# Shaping an antibody against TusB

Our target was the sulfurtransferase TusB from Methylomonas. The site was a patch of strand and helix, with a hydrophobic centre and charged edges.

The target sequence: MLHIVASSPVRPEWLERIGSGDDVVLLDAAALSARAGHRDNPLLQSVLDRECGVFVLREYAEACGLAPDAAMAGVAWTDYAGLVDLTVKHPVAHTWR

The starting antibody Fv: VH: QVQLVQSGAEVKKPGSSVKVSCKASGGSFRTFLISWVRQAPGQGLEWMGWIDPGSGKANYAQKFQGRVIITADESSNTAYMELNSLKSEDTAVYYCAKLGQLYFFAGGGLYSPALDIWGQGTMVTVSS VL: DIVLTQTPLSLPVSLGDQASISCRSSQSVVDSYGFDSLHWYLQKPGQSPKLLIYKVSNRASGVPDRFSGSGSGTDFTLKISRVEAEDLGVYFCSQNVRRYVFTFGAGTKLELK

Structures, and the direction of every change in binding, were computed predictions that no experiment confirmed. Numbering runs sequentially along each chain. I will mark antibody residues as heavy or light, so any residue without that label is the target's.

At the start, heavy CDR-H3 ran alongside Trp77, with heavy Phe104 resting among Phe55, Thr78, Gly82, Asp85 and Leu86. Light Tyr33 lay nearby, and the antibody formed salt bridges with Asp49 and Glu51. A script chose the mutations, always building on the running best.

## Heavy L102F with light Y33R/Y100R

The predicted effect of heavy L102F with light Y33R/Y100R was strongly negative. Heavy Leu102 had lain along Gly74 to Ala76, and light Tyr100 had grazed Gly74. Light Tyr33 had hydrogen-bonded to Asp23 while touching Phe55, Leu86 and Lys89. The mutant had no reliable placement, so crowding and misplaced charge were only guesses at the cause.

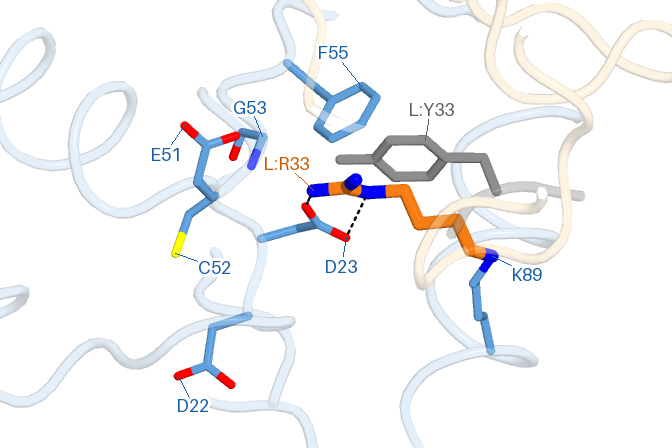
Light Y33R near Asp23, Phe55 and Lys89, with the old side chain gray, the new one orange and target residues blue. Here and below, any dashes link polar atoms that lie close in one sampled model; the text counts only contacts that most of the models share.

## Light Y33L/R98K

Light Y33L/R98K also came out far behind the start in the prediction, without a dependable pose. Leucine lacks the hydroxyl that light Tyr33 offered Asp23. Lysine kept the charge of light Arg98, but its shorter reach may have suited Glu51 less well.

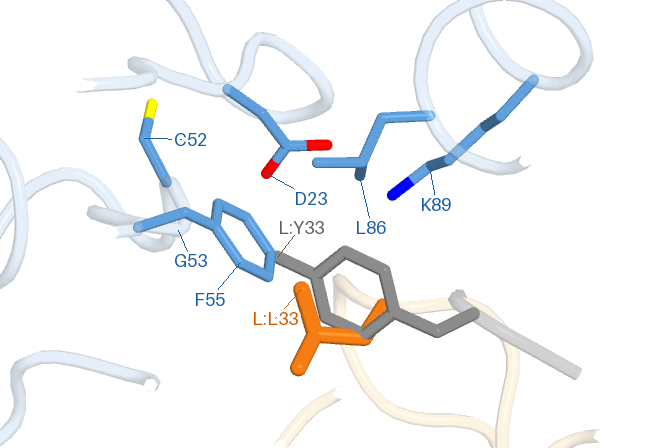
Light Y33L beside Asp23, Phe55 and Leu86.

## Heavy F104W with light Y33R

Heavy F104W with light Y33R was expected to be a much weaker binder. Both original rings had touched Phe55 and Leu86. Enlarging one and swapping the other for a charge perhaps disrupted that shared surface, though the new complex was too uncertain to tell.

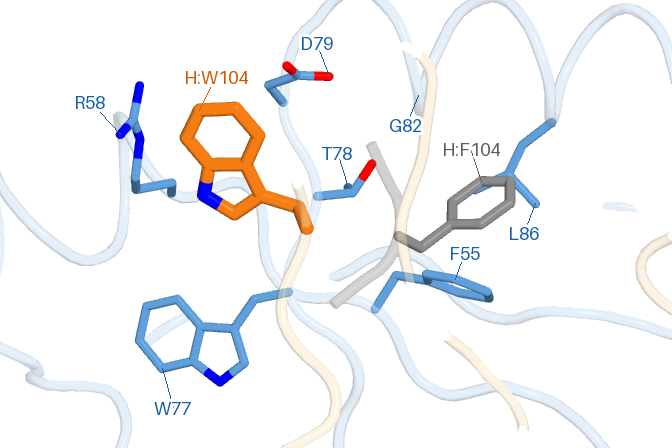
Heavy F104W among Phe55, Thr78, Gly82 and Leu86.

## Heavy L110G with light S32K

Heavy L110G with light S32K came out ahead in the prediction and became the running best. Light Ser32 had hydrogen-bonded to Lys89. The lysine instead formed a salt bridge with Asp23 and bonded to the Glu51 backbone, a natural match for this acidic edge.

Heavy position 110 made no lasting contact either way, but heavy Tyr111 now met Gly53, and the light Tyr33 backbone bonded to Lys89. Glycine may have let the heavy loop settle, so I could not credit the lysine alone.

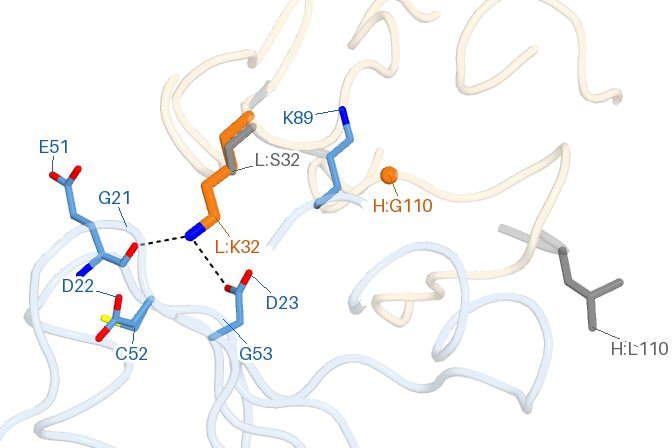
Light S32K and heavy L110G, with Asp23, Glu51 and Lys89.

## Heavy K57R/F104G/Y111K

For heavy K57R/F104G/Y111K, the predicted effect was sharply negative, and no credible pose emerged. Arginine could in principle have kept heavy Lys57's salt bridge to Asp49. The likelier trouble was losing the heavy Phe104 ring together with heavy Tyr111, which had covered Gly53, Phe55 and Ala76.

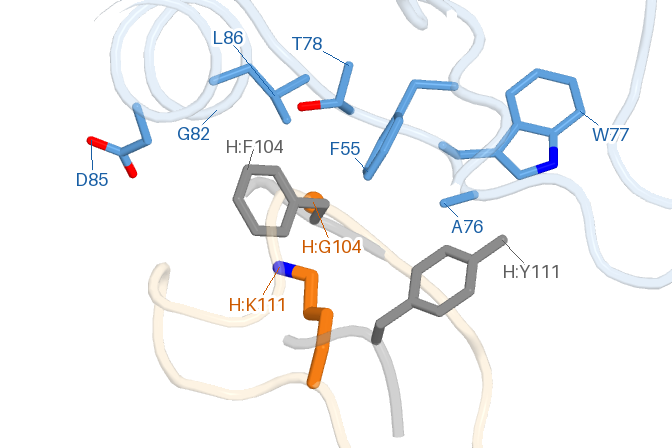
Heavy F104G/Y111K near Phe55, Ala76 and Leu86.

## Heavy Y111L with light Y33R

Heavy Y111L with light Y33R was expected to be a weaker binder than the running best. Heavy Leu111 reached only Phe55 and lost the tyrosine's hydrogen bond to the Gly74 backbone. Light Arg33 formed a salt bridge with Asp23 but gave up Phe55 and Leu86, while light Lys32 lost its bonds to Asp23 and Glu51. So the Asp23 bridge had merely changed hands, and new contacts elsewhere apparently did not repay the loss of the rings.

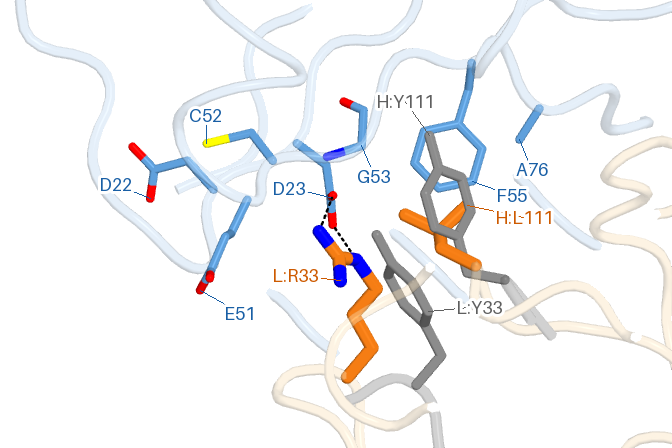
Light Y33R and heavy Y111L around Asp23, Phe55 and Ala76.

## Heavy Y103W with light K32R

The prediction put heavy Y103W with light K32R ahead, and both mutations were carried forward. Heavy Tyr103 had touched Trp77, and the larger tryptophan reached Pro68 too. Light Arg32 kept the lysine's bonds to Asp23 and Glu51 and added the backbones of Gly21 and Asp22, as its branched, donor-rich tip allows. These gains seemingly outweighed its nearness to positive Lys89 and light Tyr33's lost backbone bond there.

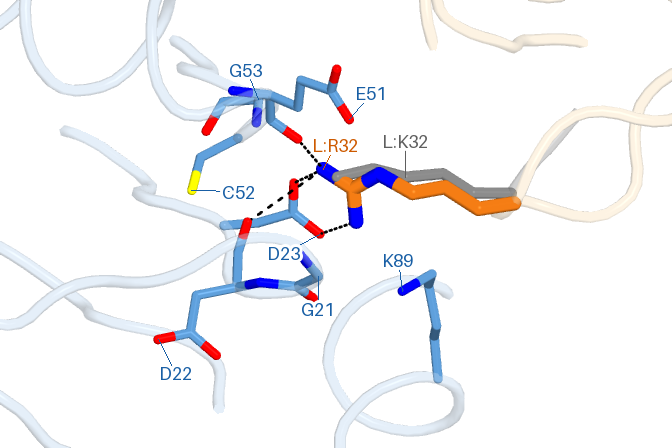
Light K32R beside Gly21, Asp22, Asp23 and Glu51.

## Heavy Q101V/W103L

Heavy Q101V/W103L fell behind the new running best in the prediction. Valine preserved heavy Gln101's contact with Pro68, but heavy Leu103 left Pro68 and only brushed Trp77. Light Arg32 also lost its bond to Asp22. Leucine was probably too small to replace the broad ring.

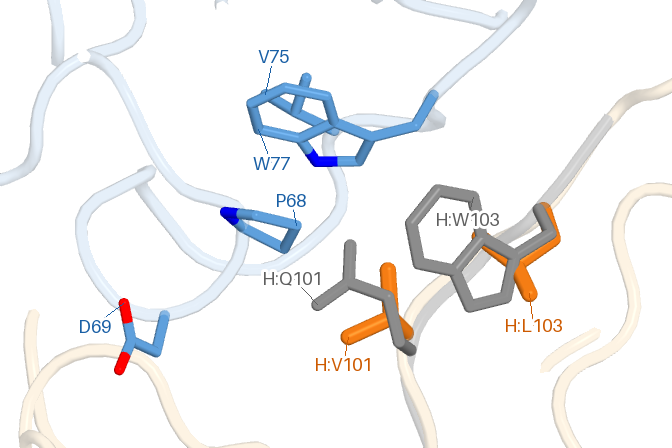
Heavy Q101V/W103L near Pro68 and Trp77.

## Heavy F105Y/G107A with light R99N

Heavy F105Y/G107A with light R99N was expected to bind far more weakly and could not be placed with confidence. Heavy Phe105 had rested against Asp79, while heavy Gly107 had no regular partner. Light Arg99 had bonded to the backbones of Leu48 and Cys52. Asparagine may have been too short for that, or alanine may have strained the heavy loop.

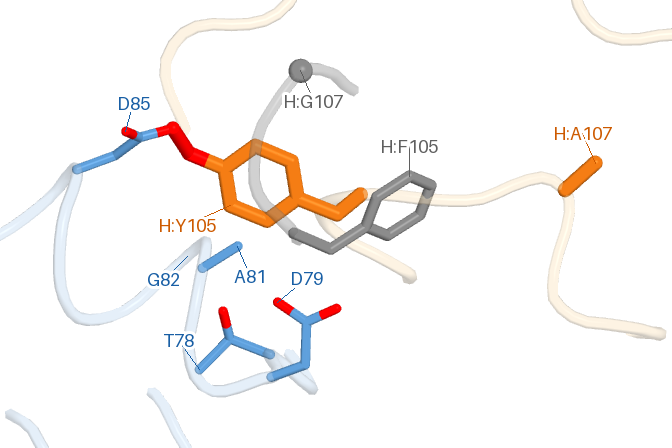
Heavy F105Y/G107A near Asp79, Ala81 and Gly82.

## Heavy S28N/T31F

With heavy S28N/T31F, the predicted effect was large and negative. Heavy position 28 skimmed Asp69 before and after. Heavy Phe31 spread across Ala36, Asp69 and Ala70, but lost the threonine's hydrogen bond to the Asp69 backbone. Heavy Tyr111 also lost a bond to Val54. A bulky ring here may have nudged the antibody out of position, although the contacts hardly explained so large a drop.

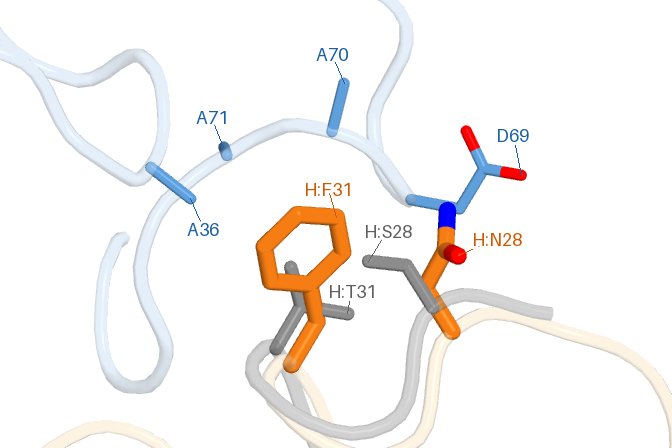
Heavy S28N/T31F beside Ala36, Asp69 and Ala70.

## Heavy F104N/F105E/A106D

Heavy F104N/F105E/A106D came out far behind in the prediction, with no trustworthy pose. These positions had covered the hydrophobic centre, Asp79 and Ala81, respectively. The mutant removed both rings and put acids near Asp79, plausibly trading burial for repulsion.

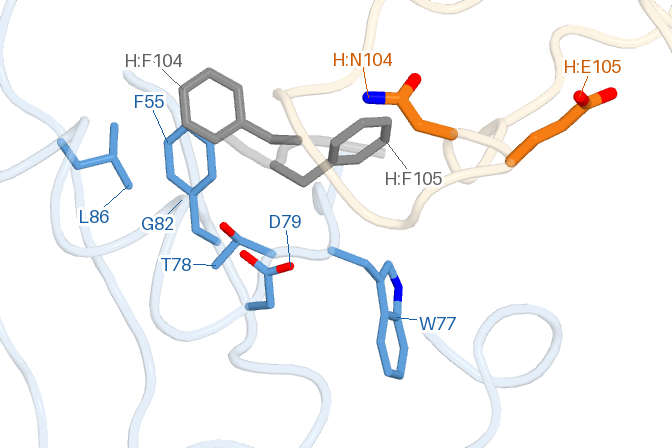
Heavy F104N/F105E, laid onto the earlier design's pose, near Phe55, Asp79 and Leu86.

## Heavy Q101H/Y111N

Heavy Q101H/Y111N was expected to be a weaker binder. Histidine kept heavy Gln101's contact with Pro68 and added Asp69. Heavy Tyr111, however, had touched Leu48, Gly53, Phe55 and Ala76 and bonded to the Val54 and Gly74 backbones. Asparagine held none of these, which suggested that the position needed tyrosine's reach as well as its polarity.

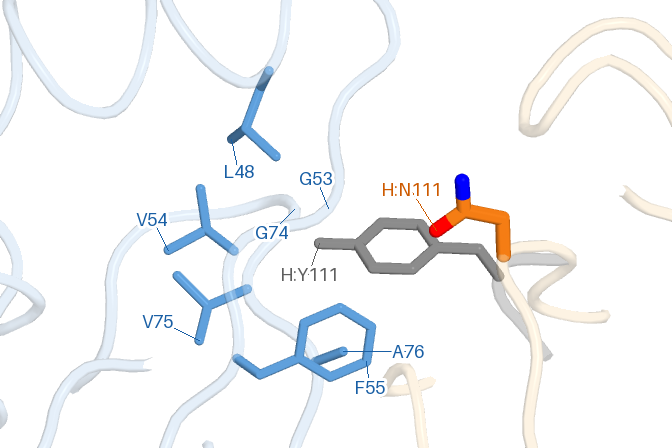
Heavy Y111N near Val54, Phe55, Gly74 and Ala76.

## Heavy K57R with light Y33R

The predicted effect of heavy K57R with light Y33R was heavily negative, and the placement was unreliable. The original residues had engaged Asp49 and the surface around Phe55. Every mutant lacking light Tyr33 had now fallen behind, which hinted that its ring mattered, though it was never changed alone.

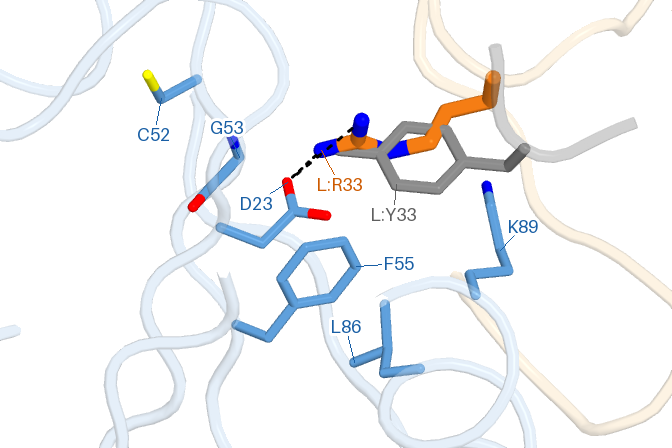
Light Y33R near Asp23, Phe55, Leu86 and Lys89.

## Heavy D52N/L102V/F105Y

Heavy D52N/L102V/F105Y was expected to be a stronger binder and became the running best. Heavy Asp52 had only grazed Gln45 and Ala73, whereas asparagine hydrogen-bonded to Gln45. It also removed a negative charge, perhaps helpful with Asp49 on the same helix.

Heavy Val102 gave up Gly74 and Val75 but kept Ala76 and the backbone bond with Trp77. Heavy Tyr105 touched Asp79 as phenylalanine had, so that mutation seemed unlikely to explain the earlier collapse by itself. The credit here belonged to the set.

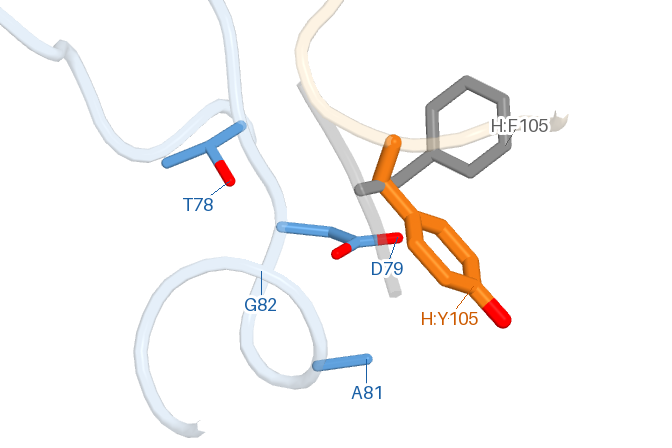
Heavy F105Y beside Thr78, Asp79 and Ala81.

## Heavy R30D/W103A

Heavy R30D/W103A landed far behind in the prediction. Aspartate lost heavy Arg30's contact with Ala36, and heavy Ala103 left Pro68 and scarcely reached Trp77. Heavy Tyr105 gained contact with Trp77, apparently too little to compensate. As with leucine, shrinking heavy Trp103 was a likely contributor.

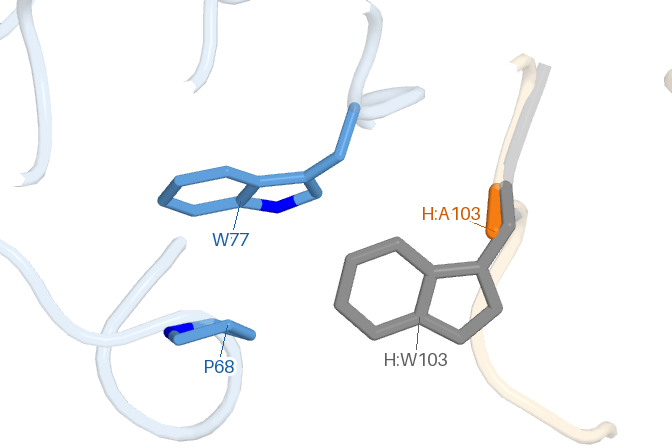
Heavy W103A near Pro68 and Trp77.

## What the target wanted

The best design carried heavy D52N/L102V/Y103W/F105Y/L110G and light S32R. It was expected to be a much stronger binder than the start, and its modelled interface was confident.

Its sequence: VH: QVQLVQSGAEVKKPGSSVKVSCKASGGSFRTFLISWVRQAPGQGLEWMGWINPGSGKANYAQKFQGRVIITADESSNTAYMELNSLKSEDTAVYYCAKLGQVWFYAGGGGYSPALDIWGQGTMVTVSS VL: DIVLTQTPLSLPVSLGDQASISCRSSQSVVDRYGFDSLHWYLQKPGQSPKLLIYKVSNRASGVPDRFSGSGSGTDFTLKISRVEAEDLGVYFCSQNVRRYVFTFGAGTKLELK

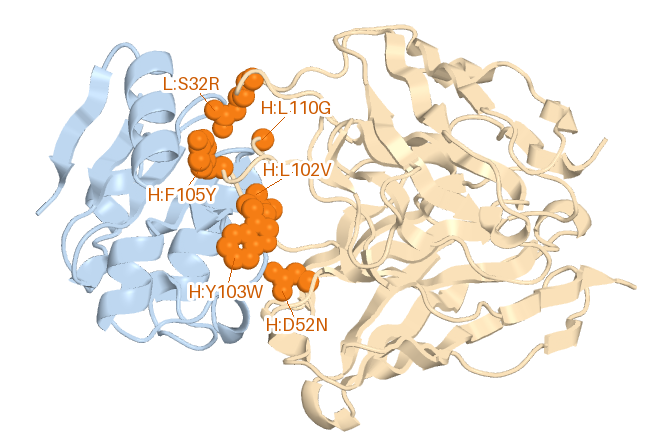
The whole final complex, with the target pale blue, the antibody pale orange and side chains that differ from the start as orange spheres.

Most of these lessons were inferred from combined mutations. At the centre, the predictions favored aromatic rings: heavy Trp103 across Pro68 and Trp77, heavy Phe104 against Phe55 and Leu86, and heavy Tyr111 and light Tyr33 pairing ring contact with hydrogen bonds. Heavy positions 102 and 104 held Trp77 through their backbones, and a compact valine sufficed at 102.

Around the edge, they favored positive side chains and hydrogen-bond donors: light Arg32 at Asp23, light Arg98 at Glu51, light Arg99 at the Cys52 backbone, heavy Lys57 at Asp49 and heavy Asn52 at Gln45. They argued against bulk at heavy position 31, acids near Asp79, and trading the central rings for smaller or charged side chains.